# A helical minibinder against sirohydrochlorin cobaltochelatase

A phenylalanine stands out from a helix of sirohydrochlorin cobaltochelatase from Lacrimispora. Beside it lies a serine-bearing loop, and beyond it the helix runs through charged and small residues toward a cysteine and a tyrosine.

Target sequence: MKSKLRSAVLLVGFGDSVVLEDEVRFLFPGCRVFSARTVQAGLKQLESDNIFVQPVHLLPGFEYEKLLAEISCYSKNIEFGKPLLYSEEAITCFAEILHNEYGGKPTLFVGHGSSHPAGKAVYTSLSEALKKVGFLQASVAVLEGQPNLDVSVRFFRQNAYSNITLVPLTLTAGKHMREDILGNQEASMERRLISDGFMVKPVHHCLLTLSDIRQMFLQNIAE

Starting binder, 63 residues: MSEDLEEVYNEVMSAMISMAFSVGKTSKKKGLSEEERIELAEAVNKMFDEFEELFEEKMEEED

Predicted starting complex, target first:
Amino acid sequence: MKSKLRSAVLLVGFGDSVVLEDEVRFLFPGCRVFSARTVQAGLKQLESDNIFVQPVHLLPGFEYEKLLAEISCYSKNIEFGKPLLYSEEAITCFAEILHNEYGGKPTLFVGHGSSHPAGKAVYTSLSEALKKVGFLQASVAVLEGQPNLDVSVRFFRQNAYSNITLVPLTLTAGKHMREDILGNQEASMERRLISDGFMVKPVHHCLLTLSDIRQMFLQNIAE
Amino acid sequence: MSEDLEEVYNEVMSAMISMAFSVGKTSKKKGLSEEERIELAEAVNKMFDEFEELFEEKMEEED
């Protein structure tokens, strides 16, 4: 695959991504790298004729479309990357990474969900990709919408799985990960699984702690 | 969020995104300055923020 040279990269999303920023600088020596929550905020700090905007987004949802629409307003030459799970190929690659990292035990992957049809489709495709790559003990649930936790509980019970590894599908360790997935509140995914009779081993690190996940973003930036 | 309310949210978000793209396309066609384009992008972003607040927001990024 032929790599492109980058002199300025803007990572748009939540939180800092110090490790990812350093990896971009290593891949493109001398590249100016910034993280910001919005394209606008990042552009105020980054004065360059050529900017590559990498969305640090999991899904091709409304946040991605809003980013593209904002970029369309600027006269600058702005190139942009794709969300992590943009294509069936990317979803399969992601499923292989998850299988390599968490395989061999019953595992629940929990995402936020999406109201956007393309985002909803990613969760369906991910469920199928996990089966395709051989991670047959895996299930996917979302905090809002489908597939919901009840689907996963039924799957685990039908297979007599009682010890569940709980993995957040969050790029950073934000509020949803800490509270809605792994929190001590009764409504959290962890507590709901425990209430349903499972023994739960929570995973407390986010997706961006996985080098293979950061590599997917680096490949998007180099394309 | 109920299924009907989600459908309203999706339809309005889709319309607002289409309008945002139209702002961008027209701004380029009319040759607006970068400063004017930044001001319009700010106005569009504020519109999205206000709409999201109305629906007690659905954050696409969990992170």
């Amino acid at each position: 695959m032929k790599s492109k040279l980058r002199s300025a990269v803007l990572l748009v999303g939540f939180g800092d991504s110090v490790v990812l920023e350093d990896e971009v600088r290593f891949l493109f020596p001398g590249c100016r790298v910034f993280s910001a929550r919005t394209v606008q905020a990042g552009l105020k700090q980054l004065e360059s004729d050529n900017i590559f905007v990498q969305p640090v987004h999991l899904l091709p949802g409304f946040e991605y479309e809003k980013l593209l629409a904002e970029i369309s307003c600027y006269s600058k030459n702005i190139e942009f990357g794709k969300p992590l799970l943009y294509s069936e190929e990317a979803i399969t690659c992601f499923a292989e990474i998850l299988h390599n990292e968490y395989g061999g035990k019953p595992t629940l992957f929990v995402g936020h969900g999406s109201s956007h049809p393309a985002g909803k489709a990613v969760y369906t495709s991910l469920s199928e990709a996990l089966k395709k790559v051989g991670f047959l003990q895996a299930s996917v649930a979302v905090l809002e919408g489908q597939p919901n936790l009840d689907v996963s509980v039924r799957f685990f019970r039908q297979n007599a799985y009682s010890n569940i590894t709980l993995v957040p599908l969050t790029l950073t360790a934000g509020k949803h990960m800490r509270e809605d997935i792994l929190g001590n509140q009764e409504a959290s995914m962890e507590r709901r699984l425990i209430s349903d009779g499972f023994m739960v081993k929570p995973v407390h690190h986010c997706l961006l702690t996985l080098s293979d996940i950061r590599q997917m973003f680096l490949q998007n930036i180099a394309e | 969020m109920s299924e009907d309310l989600e459908e309203v949210y999706n339809e309005v978000m889709s319309a607002m995104i289409s309008m945002a793209f139209s702002v961008g396309k027209t701004s380029k066609k009319k040759g607006l300055s970068e400063e004017e384009r930044i001001e319009l992008a700010e106005a569009v972003n504020k519109m999205f923020d206000e709409f999201e607040e109305l629906f007690e927001e659905k954050m696409e990024e969990e992170d």

Nothing here is measured in a laboratory: every structure and outcome is a computed prediction.

At the start, binder helix 1 lays Y9, N10, M13 and I17 against that phenylalanine, target F62. Helix 2 runs back from target Y74 past K66. Each round tests substitutions in the reference, the best design so far.

## The acidic face and tail of helix 2

Round 1 changes E to K at position 42, E to L at 52 and D to H at 63. Against the reference, the predicted hold is far looser. Salt bridges to target K44 and K66 disappear, binder K42 sits near a like charge, and the terminal residue moves from target L171 to F14. Binder M13 and I17 also leave K66, so disruption around that lysine may contribute.

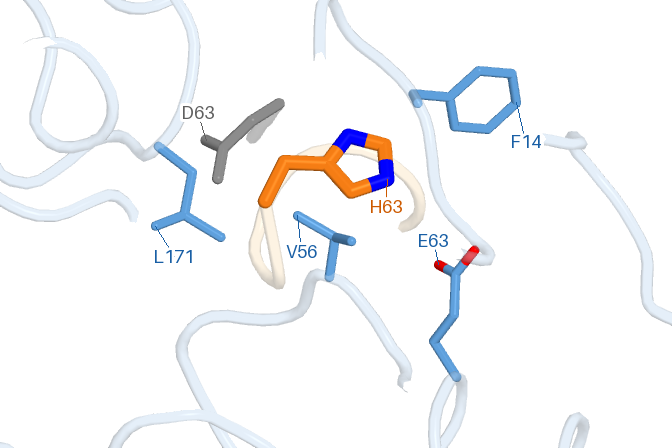
D to H at position 63 near target F14 and L171, with the old binder laid onto the new pose (old side chain gray, new orange, target residues blue). In every panel, a dashed line is a polar contact in that particular model; the text goes by what most predictions agree on, which may be fewer bonds.

Round 2 changes M to L at position 13, I to L at 38 and D to Y at 63. Together they greatly decrease predicted affinity. L13 keeps target F62 but misses K66, L38 still meets target Y74, and Y63 lies against target G13, F14 and H57. The binder shifts, drawing E6 off target S115 and K120, and Y9 off F62. New tail contacts appear not to compensate for an unseated helix 1.

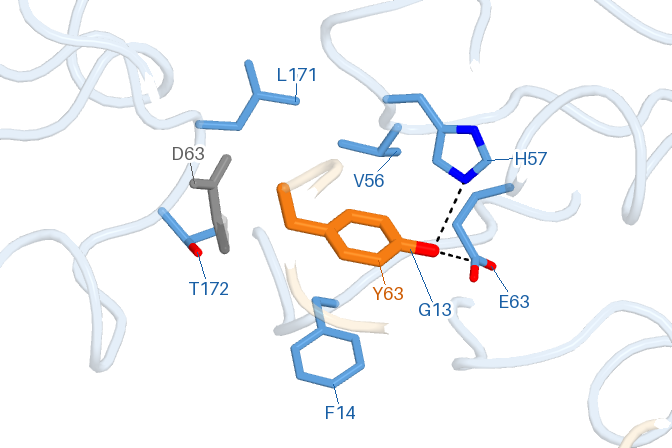
D to Y at position 63, with target G13, F14, H57 and L171.

Round 3 changes F to H at position 21, E to A at 61 and E to L at 62. This has essentially no effect on modelled binding, and the starting design remains the reference. In a shifted pose, H21 retains target A69 but not L68 or S72, while the tail releases target F14 and H176. Those tail contacts seem dispensable.

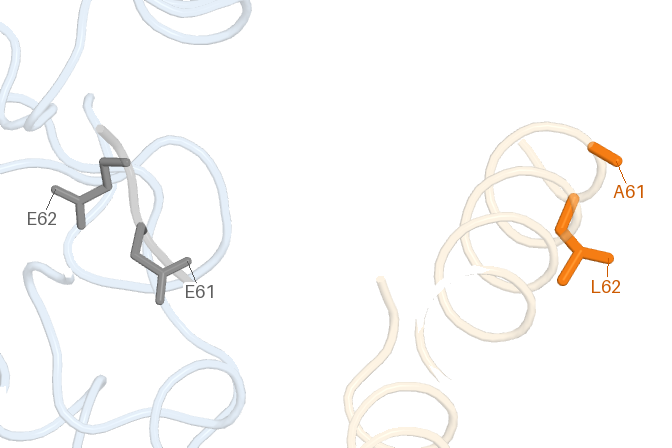
E to L at position 62 and E to A at 61, with the old binder laid onto the new pose and no target residue near enough to draw.

## Around target C73 and Y74

Round 4 changes E to T at position 36, R to H at 37 and E to D at 52. The predicted result is an improvement, and this becomes the reference. H37 keeps the arginine's packing against target Y74 and S75 and adds a hydrogen bond to the C73 backbone. D52 preserves the salt bridge to target K66, while position 36 stays off the interface. The new bond is a plausible cause, though the pose also moves and binder E34 loses its bond to the target S75 backbone.

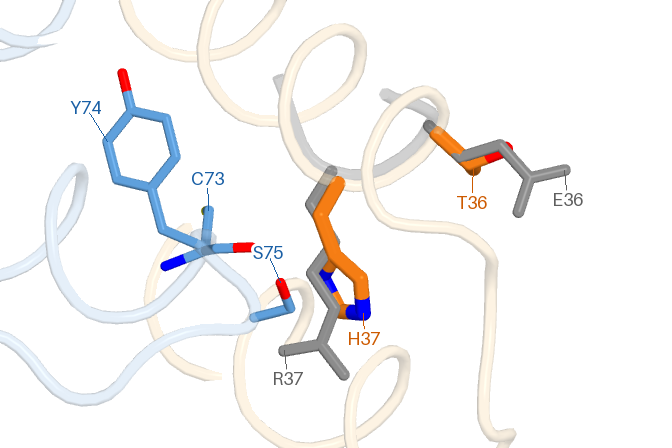
R to H at position 37 and E to T at 36, with target C73, Y74 and S75.

Round 5 changes Y to H at position 9, A to M at 41 and E to L at 42. Built into the reference, these are predicted to loosen binding severely. Previously, Y9 covered target F62, A41 sat against Y74 and E42 hydrogen-bonded to Q40. Methionine may crowd a space suited to alanine, but the variant cannot be placed reliably enough to tell.

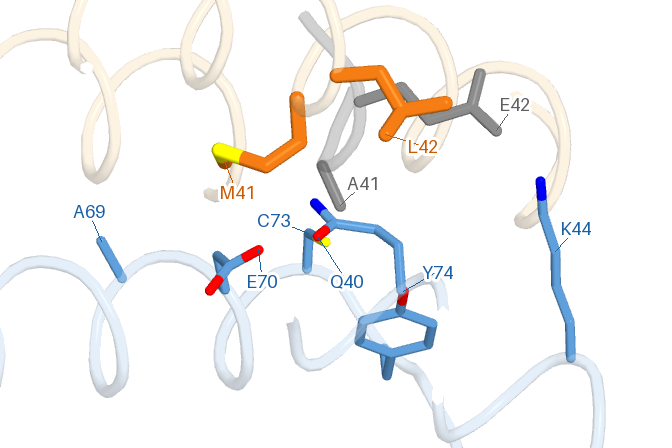
A to M at position 41 and E to L at 42, with target Q40, K44, C73 and Y74.

## The serine loop and the rim

Round 6 changes E to M at position 6, I to M at 38 and E to K at 42. In the modelled complex, the set is roughly affinity-neutral and is not kept. The new side chains still touch target S115, Y74 and Q40, respectively. The salt bridge to target K120 and hydrogen bond to Q40 vanish, perhaps offset by a bridge from binder E34 to target K76. Lysine at 42 alone therefore seems unlikely to explain round 1.

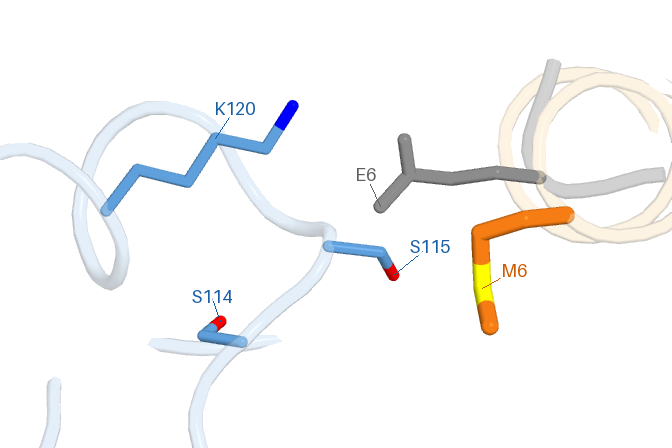
E to M at position 6, with target S114, S115 and K120.

Round 7 changes E to S at position 6, G to Y at 24 and K to H at 28. The computed grip is looser than the reference's. S6 hydrogen-bonds to target S115 but gives up K120. Y24 spreads over target A69, E70 and C73, while H28 lacks the lysine's bond to the S72 backbone. Binder F21 leaves target L68 and S72, and N10 loses a bond to S115, suggesting that added bulk displaces existing contacts.

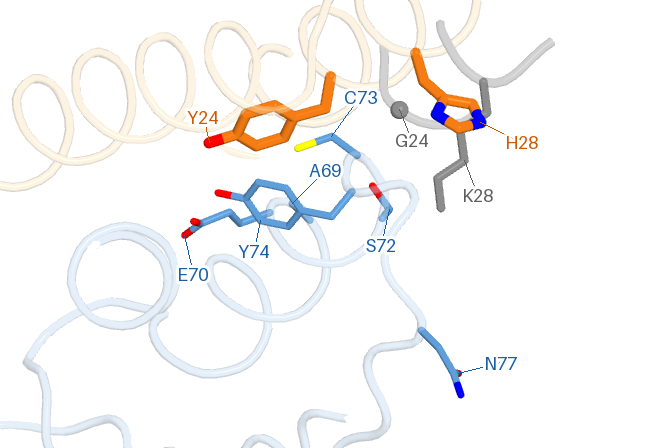
G to Y at position 24 and K to H at 28, with target A69, E70, S72 and C73.

## Helix 2 along the target helix

Round 8 changes H to K at position 37, E to L at 42 and N to A at 45. These substitutions decrease the binder's expected affinity. They remove hydrogen bonds to the target's C73 backbone, Q40 and E70, respectively. L42 still rests on Q40, but K37 and A45 only graze the surface. Flexible lysine may be a poor stand-in for the histidine ring.

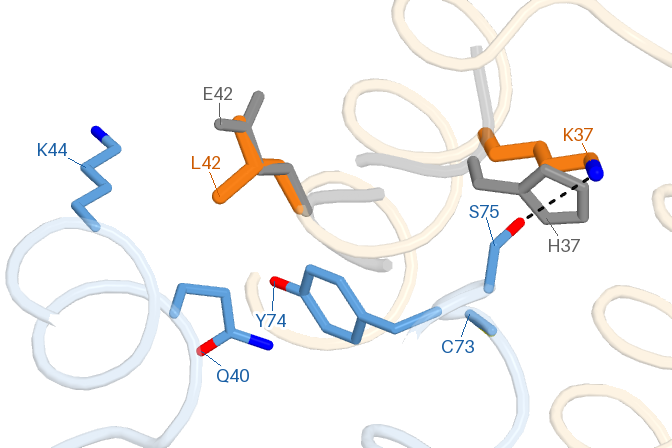
H to K at position 37 and E to L at 42, with target Q40, K44, C73 and S75.

Round 9 changes H to L at position 37, F to E at 48 and D to Q at 52. This greatly weakens predicted binding. Leucine's side chain cannot hydrogen-bond to target C73, and neutral Q52 cannot form a salt bridge with K66. Binder E48 still touches that lysine and D49 now pairs with it, apparently without making up the loss. Binder M13 also leaves target K66, and A41 leaves Y74.

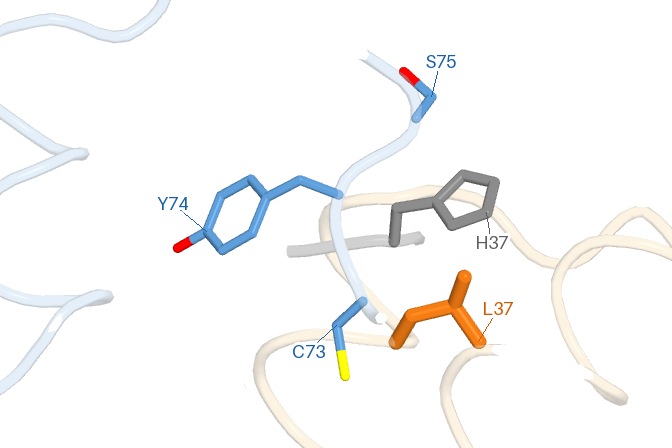
H to L at position 37, with target C73, Y74 and S75.

## The surface around target A69

Round 10 changes I to R at position 17, F to L at 21 and K to L at 28. The prediction is a major setback, with no dependable bound arrangement. In the reference, I17 nestles among target F62, E65 and K66, F21 covers A69, and K28 bonds to the S72 backbone. Arginine may fit poorly in the isoleucine's place, though its effect is not isolated.

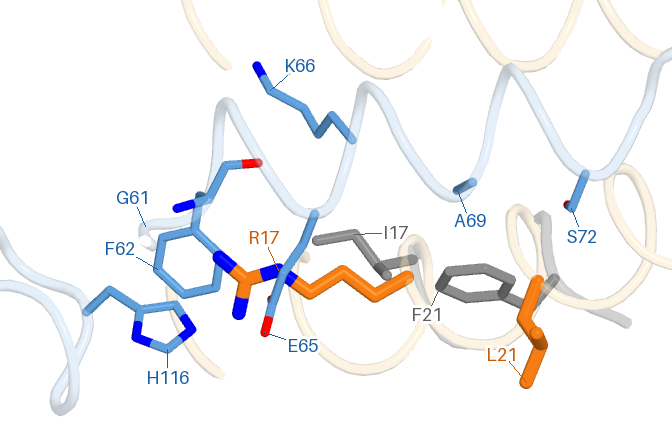
F to L at position 21 and I to R at 17, laid onto the earlier design's pose beside target F62, E65, K66 and A69.

Round 11 changes A to G at position 20, K to L at 30 and N to A at 45. Introduced together, they tighten modelled binding and are carried forward as the reference. A45 gives up the hydrogen bond to target E70 and fits against Q40 and E70. Position 20 still only brushes the target, and 30 stays clear. Binder V23 and A41 now reach target C73, and E42 pairs with K44, so smaller side chains may allow a closer approach. A45 was also in round 8, which points that loss toward position 37 or 42.

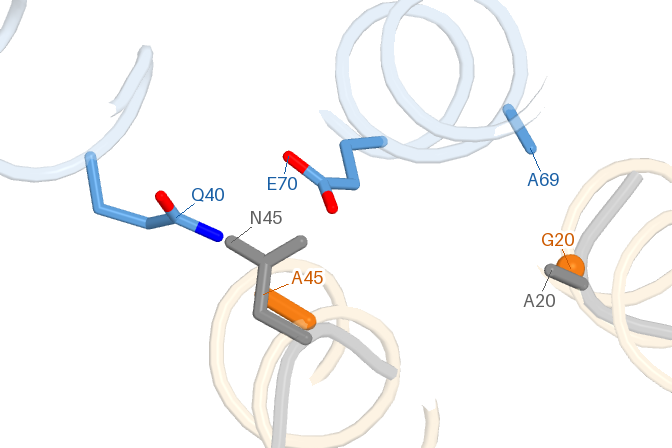
N to A at position 45 and A to G at 20, with target Q40, A69 and E70.

Round 12 changes F to A at position 21, E to F at 42 and F to D at 48. For the complex, the set is predicted to be strongly affinity-reducing, and no trustworthy pose emerges. It removes the rings that flanked target A69, along with the acid paired with K44. Lost nonpolar packing is a likely contributor.

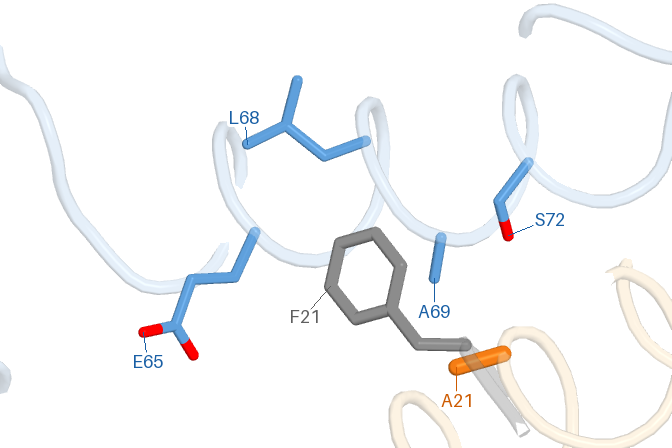
F to A at position 21, with target E65, L68, A69 and S72.

Round 13 changes F to H at position 21, I to D at 38 and L to F at 54. The predicted hold is about as firm as before, so the reference stands. H21 keeps target L68 and A69 while losing S72, D38 still lies against Y74, and position 54 remains outside the interface. As in round 3, another flat ring seems acceptable at 21.

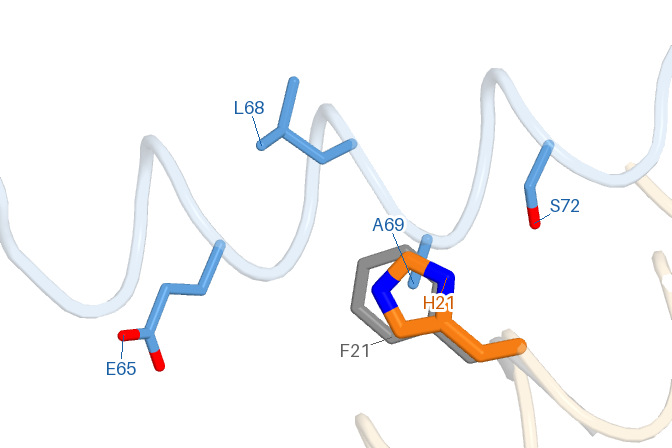
F to H at position 21, with target E65, L68, A69 and S72.

## Helix 1 against target S115 and S72

Round 14 changes E to M at position 6, N to Y at 10 and F to E at 48. The binder's computed affinity falls sharply, and its placement becomes uncertain. In the reference, N10 hydrogen-bonds to the side chain and backbone of target S115, while F48 spans K66, A69 and E70. Since M6 was tolerated in round 6, the substitutions at 10 and 48 are the likelier causes.

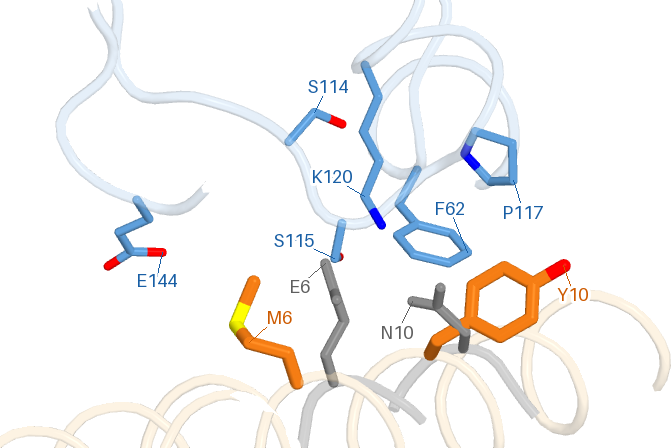
N to Y at position 10 and E to M at 6, with target F62, S115 and K120.

Round 15 changes F to M at position 21, G to A at 24 and E to Y at 34. This markedly weakens predicted binding. M21 misses target L68, A24 presses on S72 and C73, and Y34 gains Y74 and K76. Meanwhile, binder V23 and V44 lose target C73, and F48 loses E70. Even a methyl group at 24 may prop the helices away from the target, consistent with round 7.

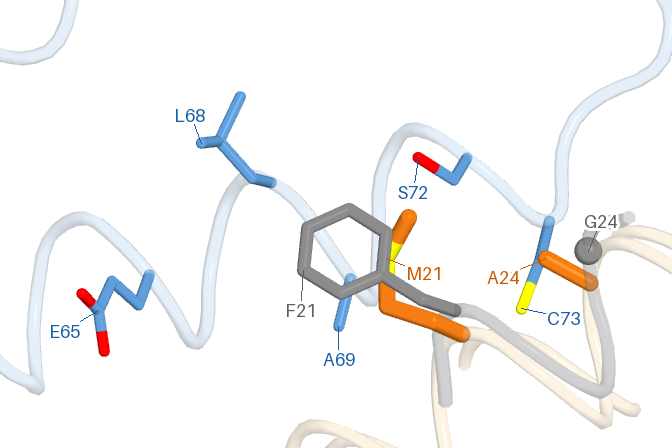
F to M at position 21 and G to A at 24, with target L68, A69, S72 and C73.

## The interface as a whole

The best design by prediction comes from round 11 and carries G20, L30, T36, H37, A45 and D52.

Final sequence: MSEDLEEVYNEVMSAMISMGFSVGKTSKKLGLSEETHIELAEAVAKMFDEFDELFEEKMEEED

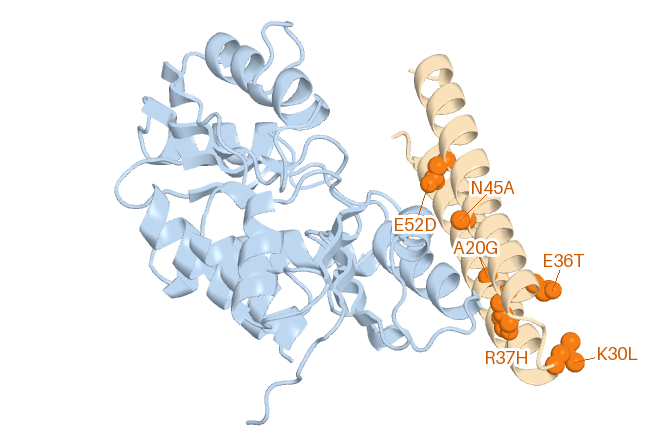
The final complex, with the target pale blue, the binder pale orange and side chains that differ from the start as orange spheres.

The predictions favor nonpolar packing around target F62 from binder Y9, M13 and I17, with N10 bonding to target S115. Around target A69, they favor a ring at binder position 21, phenylalanine at 48 and small residues at 20, 24 and 45, with alanine at 41 beside target Y74. The preferred polar anchors are binder H37 and K28 on the target's C73 and S72 backbones, and an acid at 52 facing target K66. Binder positions 6, 38, 61 and 62 look more forgiving.

The predictions disfavor designs with bulk at 10, 24 or 41, arginine at 17, an acid at 48, or a non-aromatic residue at 21. Because every round combines substitutions, each of these single-position preferences remains an inference.